Engineer: The surface this binder covers is a patch of loops on plastocyanin, and the binder is a helical miniprotein of 64 residues.

Target sequence: MARFSRRSLLRATGLAAVGAAAGCTNDDTDGPTGTPDSGDIVAGPDGAYAFDPEEYTVSVGETVTWYFDSPTHNVGCRPGDAPQVTLPEGAEPFASYDDGAVGQTVPQGETYEHTFETAGEYTYVCIPHSRQGMVGTVVVEA

Starting binder: QYAAHLSRRLQRRIRRFARRLRRRGETVKTYDQVHDIGNEHFGIPDNDPRMFYFGQYLLEQVAQ

Predicted complex (target, then binder):
């Protein structure tokens, strides 16, 4: 599964010229600031050092998609990669970067996905910005 | 392209530091280490806009 884009556009591309063609085109804007239809969690919305929402809840077996709204960010939830990282005992660690490549970022406009199989609370970070408080939580319910 | 955000003098200092680490067989495994190195050896505070670019260049050079 490569890139996930729930709906295109937010920008000049899809809005000015195309909107008139469909009449009541239903553009879903319920998502986070920036690019609402691009993922479950937005990394770096409008360039902020943040995940939006900061806390996200799913059920065991569900997949979470991060959409990267600005450059210089990643997702890290491997023990030892940052002091803030925690996860349930026995849970699968995850990261948007290759093992050992903690500086590897996800380009703006791209996504990262992880499927959660172990219930519990996961604290993850953007590795380059963890000291600036770019920390998120996924709560996985059984 | 992260080096473009750093002065040439700073780039040379980073390359020299990274070469010392490589010679000793040492690695930089976390961004906490990046920040500590930046603070202690380069005078770069945690919230300095250069920290990210410093860190990316340091990591690149240590991996050589």
């Amino acid at each position: 599964m490569a890139r996930f884009s729930r709906r295109s556009l937010l920008r000049a591309t899809g809005l000015a010229a195309v909107g008139a063609a469909a009449g009541c085109t239903n553009d879903d804007t319920d998502g986070p600031t920036g690019t609402p239809d691009s993922g479950d969690i937005v990394a770096g919305p409008d360039g902020a050092y943040a995940f939006d929402p900061e806390e996200y809840t799913v059920s065991v077996g569900e997949t979470v998609t991060w959409y990267f709204d600005s450059p210089t960010h990643n997702v890290g939830c491997r023990p030892g990669d940052a002091p803030q990282v925690t996860l349930p005992e026995g849970a699968e660690p995850f990261a948007s970067y290759d093992d050992g490549a903690v500086g590897q970022t996800v380009p703006q406009g791209e996504t990262y996905e992880h499927t959660f199989e172990t219930a519990g609370e996961y604290t993850y970070v953007c590795i380059p910005h963890s000291r600036q408080g770019m920390v998120g939580t996924v709560v996985v319910e059984a | 392209q992260y080096a473009a955000h750093l002065s040439r003098r700073l780039q040379r200092r980073i390359r020299r530091f990274a070469r010392r680490l490589r010679r000793r067989g040492e690695t930089v495994k976390t961004y906490d280490q990046v920040h500590d190195i930046g603070n202690e050896h380069f005078g770069i505070p945690d919230n300095d806009p250069r920290m990210f670019y410093f860190g990316q260049y340091l990591l690149e050079q240590v991996a050589q």

Analyst: The patch includes the target's nonpolar Ile127 and Pro128, the backbone of Gly103, charged Arg131 and polar Gln132. Every structure and outcome here is computed, and none is measured.

Engineer: The first step is T30L. The binder's Thr30, in a loop, grazes the target's Gly80, Asp81 and Val102. Should this swap go into affinity maturation?

Analyst: No; it is predicted to undermine binding severely. The variant has no reliable bound pose, and such light contacts don't explain why. The starting design remains the parent, the best so far, on which each step builds.

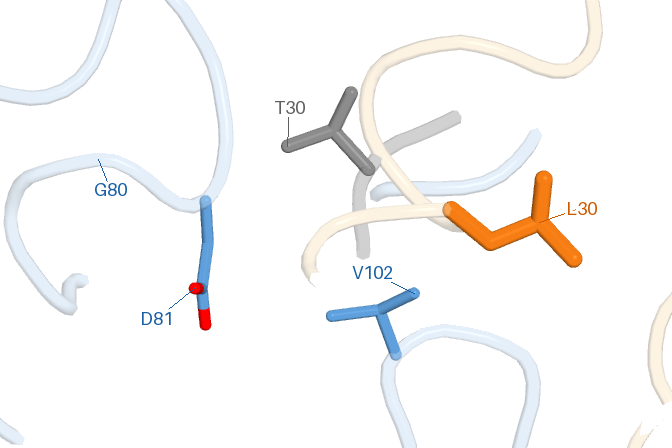
T30L is overlaid on the parent's pose, with the old side chain gray, the new one orange, and the target's Gly80, Asp81 and Val102 blue. Throughout, dashed lines are the polar contacts of just the one model drawn; the description keeps to bonds found in a majority of the models.

Engineer: In the binder's second helix, Tyr31 rests against the target's Ile127 and Pro128, and His35 against Arg131. Say whether Y31K+H35Y raises binding.

Analyst: It doesn't; predicted binding falls sharply, and no convincing complex forms. Putting a charge against a nonpolar patch may be costly, but this step can't separate the swaps.

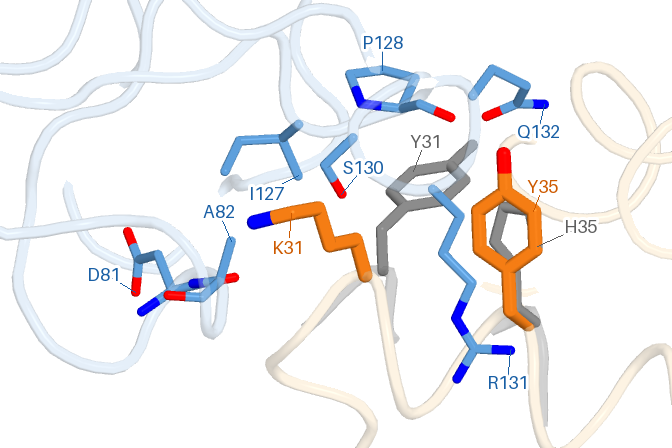
Y31K+H35Y is overlaid on the parent's pose near the target's Ile127, Pro128, Arg131 and Gln132.

Engineer: Is Y31F, at that same contact with Ile127 and Pro128, a neutral change for binding?

Analyst: Yes, about neutral in the prediction, so the parent stays. Phenylalanine keeps both contacts, suggesting that the ring matters more than the hydroxyl, although the binder's Asp32 loses its salt bridge to the target's Arg131.

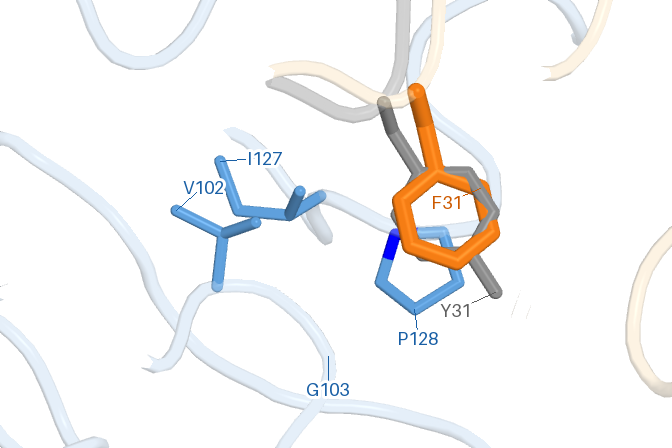
Y31F is shown with the target's Val102, Gly103, Ile127 and Pro128.

Engineer: Leu59, in the binder's third helix, only brushes the target's Gly103. Should L59Y go forward?

Analyst: No; it seems to weaken modelled binding greatly. The binder can't be placed with confidence. Perhaps a bulky, rigid ring doesn't fit beside that target loop.

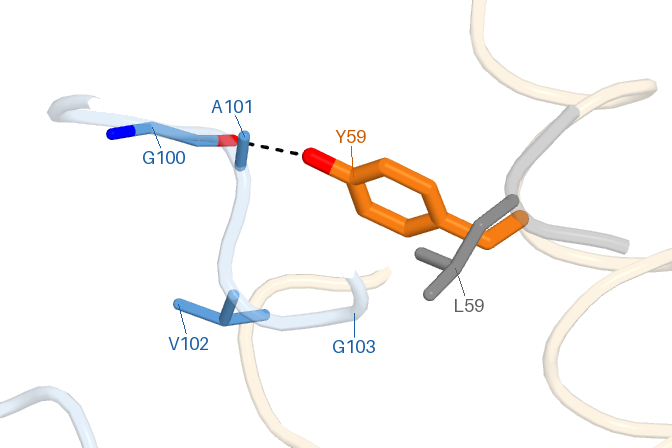
L59Y appears beside the target's Gly100, Ala101, Val102 and Gly103.

Engineer: The binder's loop residue Lys29 just reaches the target's Val102, and Asn39, in its second helix, just reaches Arg131. Does K29Y+N39E raise binding?

Analyst: It doesn't; expected binding is far lower, with no dependable pose. The faint original contacts don't account for this, and either swap could be responsible.

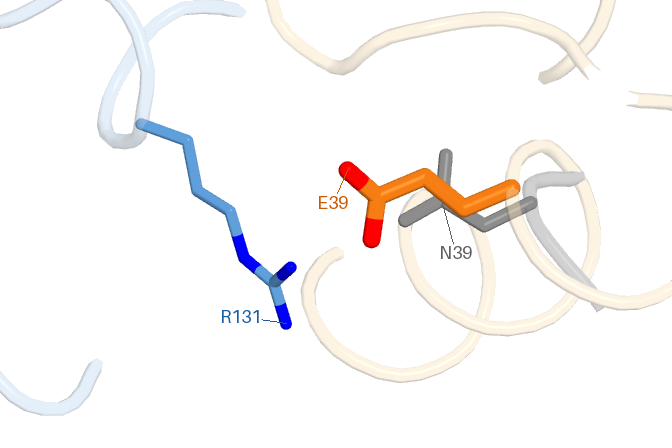
N39E is shown with the target's Arg131.

Engineer: Asp36, in the binder's second helix, makes a salt bridge with the target's Arg131. Is D36W neutral?

Analyst: No, it's predicted to be highly detrimental. No clear binding mode emerges, probably because tryptophan removes a charge partner for the arginine and adds considerable bulk.

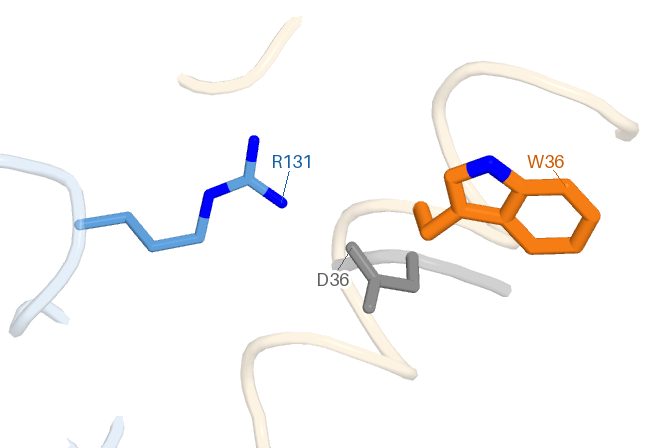
D36W appears next to the target's Arg131.

Engineer: The binder's loop residue Asp46 has a salt bridge to the target's Arg131 and a backbone hydrogen bond to Gln132. Should D46Q go into maturation?

Analyst: No; it seems to reduce computed binding. Glutamine keeps the Gln132 bond, lies against Arg131 and hydrogen-bonds to its backbone, while the binder's Asp32 also settles against that arginine. These gains apparently don't repay the lost salt bridge.

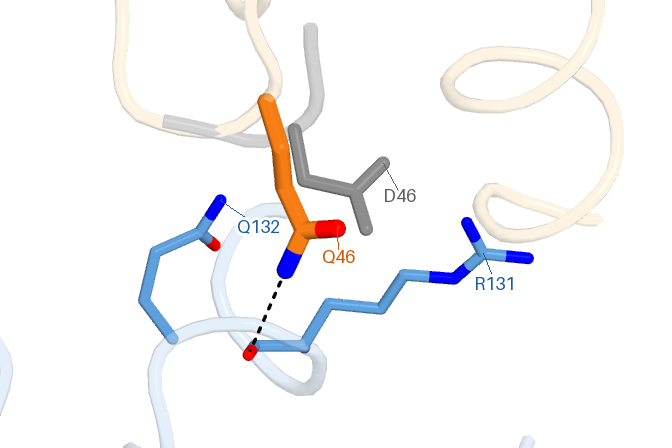
D46Q is drawn with the target's Arg131 and Gln132.

Engineer: Phe52, in the binder's third helix, nestles against the target's Thr72, Thr105 and Pro128. Say whether F52K raises binding.

Analyst: It doesn't; predicted binding drops steeply, leaving no trustworthy pose. The threonine methyl groups and proline ring likely suit a broad nonpolar face better than a flexible, charged chain.

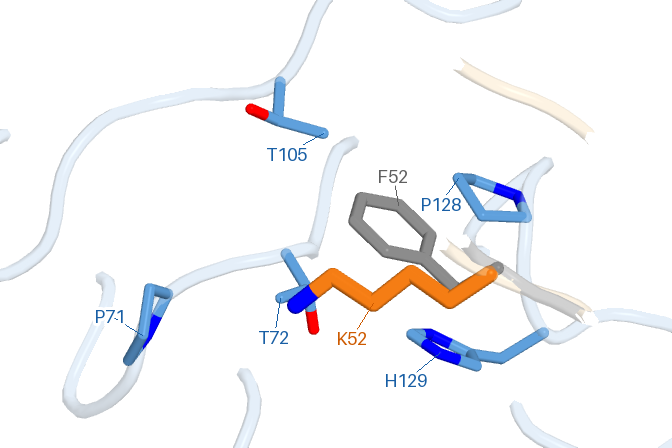
F52K is overlaid on the parent's pose near the target's Thr72, Thr105 and Pro128.

Engineer: Back to the binder's Tyr31, on the target's Ile127 and Pro128. Is Y31N neutral?

Analyst: No, it's very harmful to modelled binding, and the binder finds no settled position. Since phenylalanine is tolerated, asparagine is probably too small and polar to cover that patch.

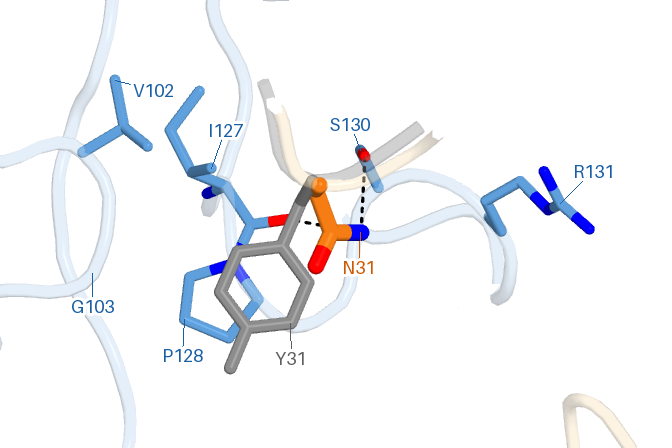
Y31N is shown with target residues including Ile127, Pro128 and Arg131.

Engineer: D46S+F52I changes the binder's link to Arg131 and Gln132 along with its ring on Thr72, Thr105 and Pro128. Should the pair go forward?

Analyst: No; it is expected to undermine binding badly. There is no credible complex to inspect. Losing the charge, the ring or both could be the cause.

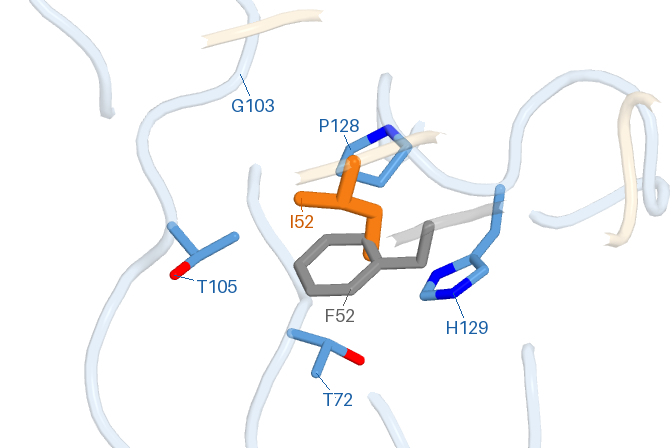
F52I appears with the target's Thr72, Gly103, Thr105, Pro128 and His129.

Engineer: The binder's Pro45 sits in a loop and makes no lasting contact with the target. Does P45D raise binding?

Analyst: It doesn't; predicted binding is flat, and the parent is still the starting design. Aspartate doesn't engage the target either, which probably explains the indifference.

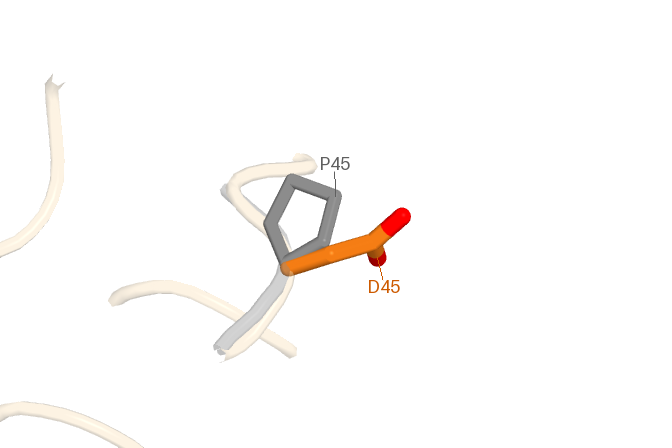
P45D is shown with no target residue close enough to draw.

Engineer: The binder's His35 leans on the target's Arg131. Is H35Y neutral by itself?

Analyst: No, it's predicted to be beneficial, and this becomes the parent. Tyr35 still lies against Arg131 and adds hydrogen bonds to the target's Gln132 and the backbone of Pro128. The pose shifts, and the binder's Tyr31 also meets Gly103. The longer, hydroxyl-tipped side chain seems to reach partners that histidine can't. That also points to Y31K as the likely problem in Y31K+H35Y.

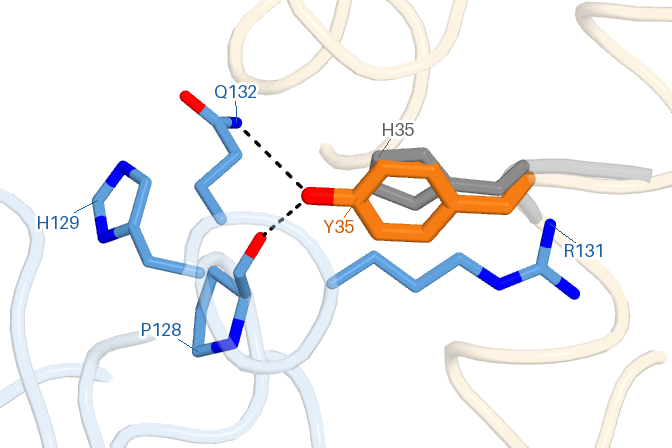
H35Y is drawn with the target's Pro128, His129, Arg131 and Gln132.

Engineer: The binder's loop residue Asn47 skims the target's Gln132, as Leu59 skims Gly103. Should N47Q+L59M go into maturation?

Analyst: Yes; it seems to boost computed binding, and both swaps join the parent. Gln47 hydrogen-bonds to the backbone of the target's Arg131 and rests on Gln132, while Met59 still only grazes Gly103. The pose shifts again, with the binder's Gln56 gaining packing against Gly103 and Tyr31 losing it. Glutamine's extra reach at position 47 is a plausible reason, but neither swap is tested alone.

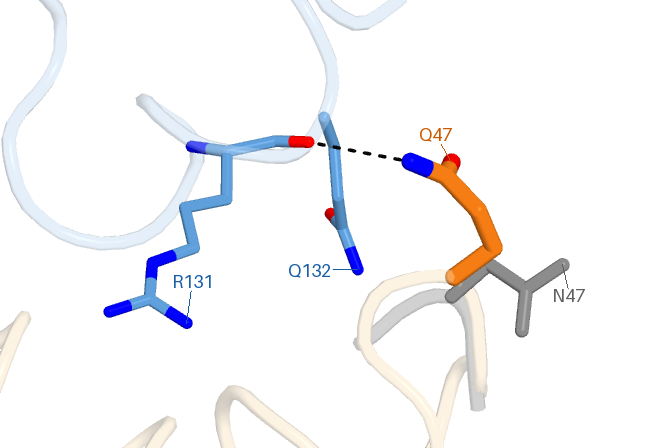
N47Q appears beside the target's Arg131 and Gln132.

Engineer: Gln56, in the binder's third helix, now lies against the target's Gly103 and hydrogen-bonds to its backbone. Say whether Q56N raises binding.

Analyst: It does in the prediction, making this the parent. Asn56 keeps both contacts, and the hydrogen bond from the binder's Tyr35 to Gln132, seen earlier, is picked up again. The shorter amide may let the binder seat better, though the unchanged local contacts don't establish that.

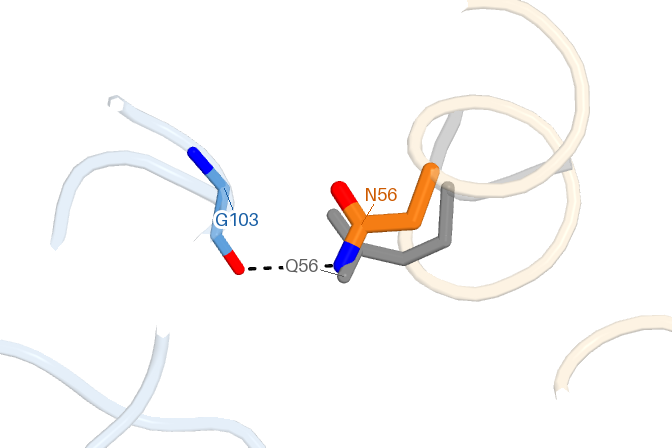
Q56N is shown with the target's Gly103.

Engineer: The binder's Tyr31 covers the target's Ile127 and Pro128. Its Asp46 rests on Arg131, pairs with that charge and bonds to Gln132. Is Y31M+D46E neutral?

Analyst: No, it's strongly detrimental to predicted binding, with no reliable pose. Methionine may be a poor substitute for a flat ring, but the longer acid could contribute too.

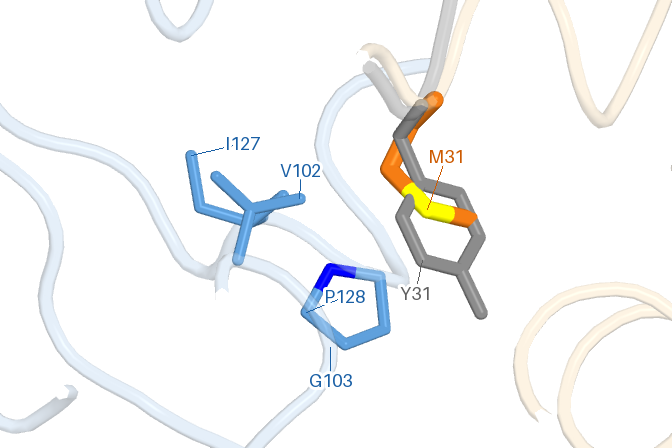
Y31M is drawn with the target's Val102, Gly103, Ile127 and Pro128.

Engineer: D46E+M51L pairs that same swap beside Arg131 and Gln132 with one at Met51, in the binder's third helix, which scarcely meets Gln132. Should it go forward?

Analyst: No; it seems to lower modelled binding, so the parent stays. Glu46 keeps all of aspartate's contacts and Leu51 remains marginal, but the binder's Gln47 loses its packing on Gln132. A longer acid might disturb its neighbour, though M51L can't be excluded. The milder loss here suggests that Y31M adds to the damage in the previous step.

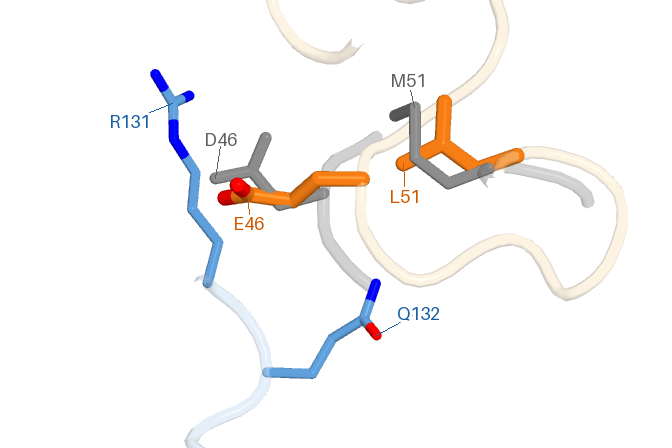
D46E+M51L appears with the target's Arg131 and Gln132.

Engineer: Which design comes out best overall?

Analyst: The one carrying H35Y+N47Q+Q56N+L59M. It is predicted to bind far better than the start, with a confidently modelled interface.

Final binder: QYAAHLSRRLQRRIRRFARRLRRRGETVKTYDQVYDIGNEHFGIPDQDPRMFYFGNYLMEQVAQ

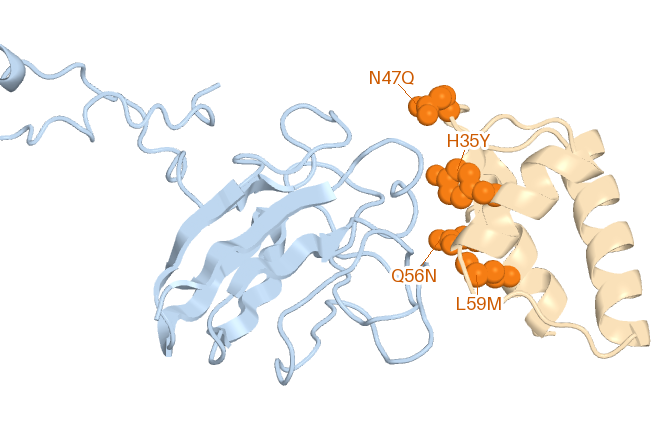
The whole final complex shows the target in pale blue and the binder in pale orange, with the side chains changed by H35Y+N47Q+Q56N+L59M as orange spheres.

Engineer: What does this target want from a binder?

Analyst: The predictions favor acids around the target's Arg131, supplied by the binder's Asp32, Asp36 and Asp46. They also favor aromatic rings around the target's Pro128: tyrosine or phenylalanine at binder position 31, covering Ile127 too, and phenylalanine at 52, covering Thr72 and Thr105.

Hydrogen-bonding side chains of suitable length complete the modelled interface. The binder's Tyr35 reaches Gln132 and the Pro128 backbone, Asn56 meets the Gly103 backbone, and Gln47, favored together with Met59, reaches the Arg131 backbone.

The predictions argue against a small polar residue at binder position 31, lysine in place of the ring at 31 or 52, giving up the acid at 36 or 46, and even, less certainly, lengthening Asp46. Light contact doesn't make a position free to change, either: both leucine at 30 and tyrosine at 59 are expected to cost a great deal of binding.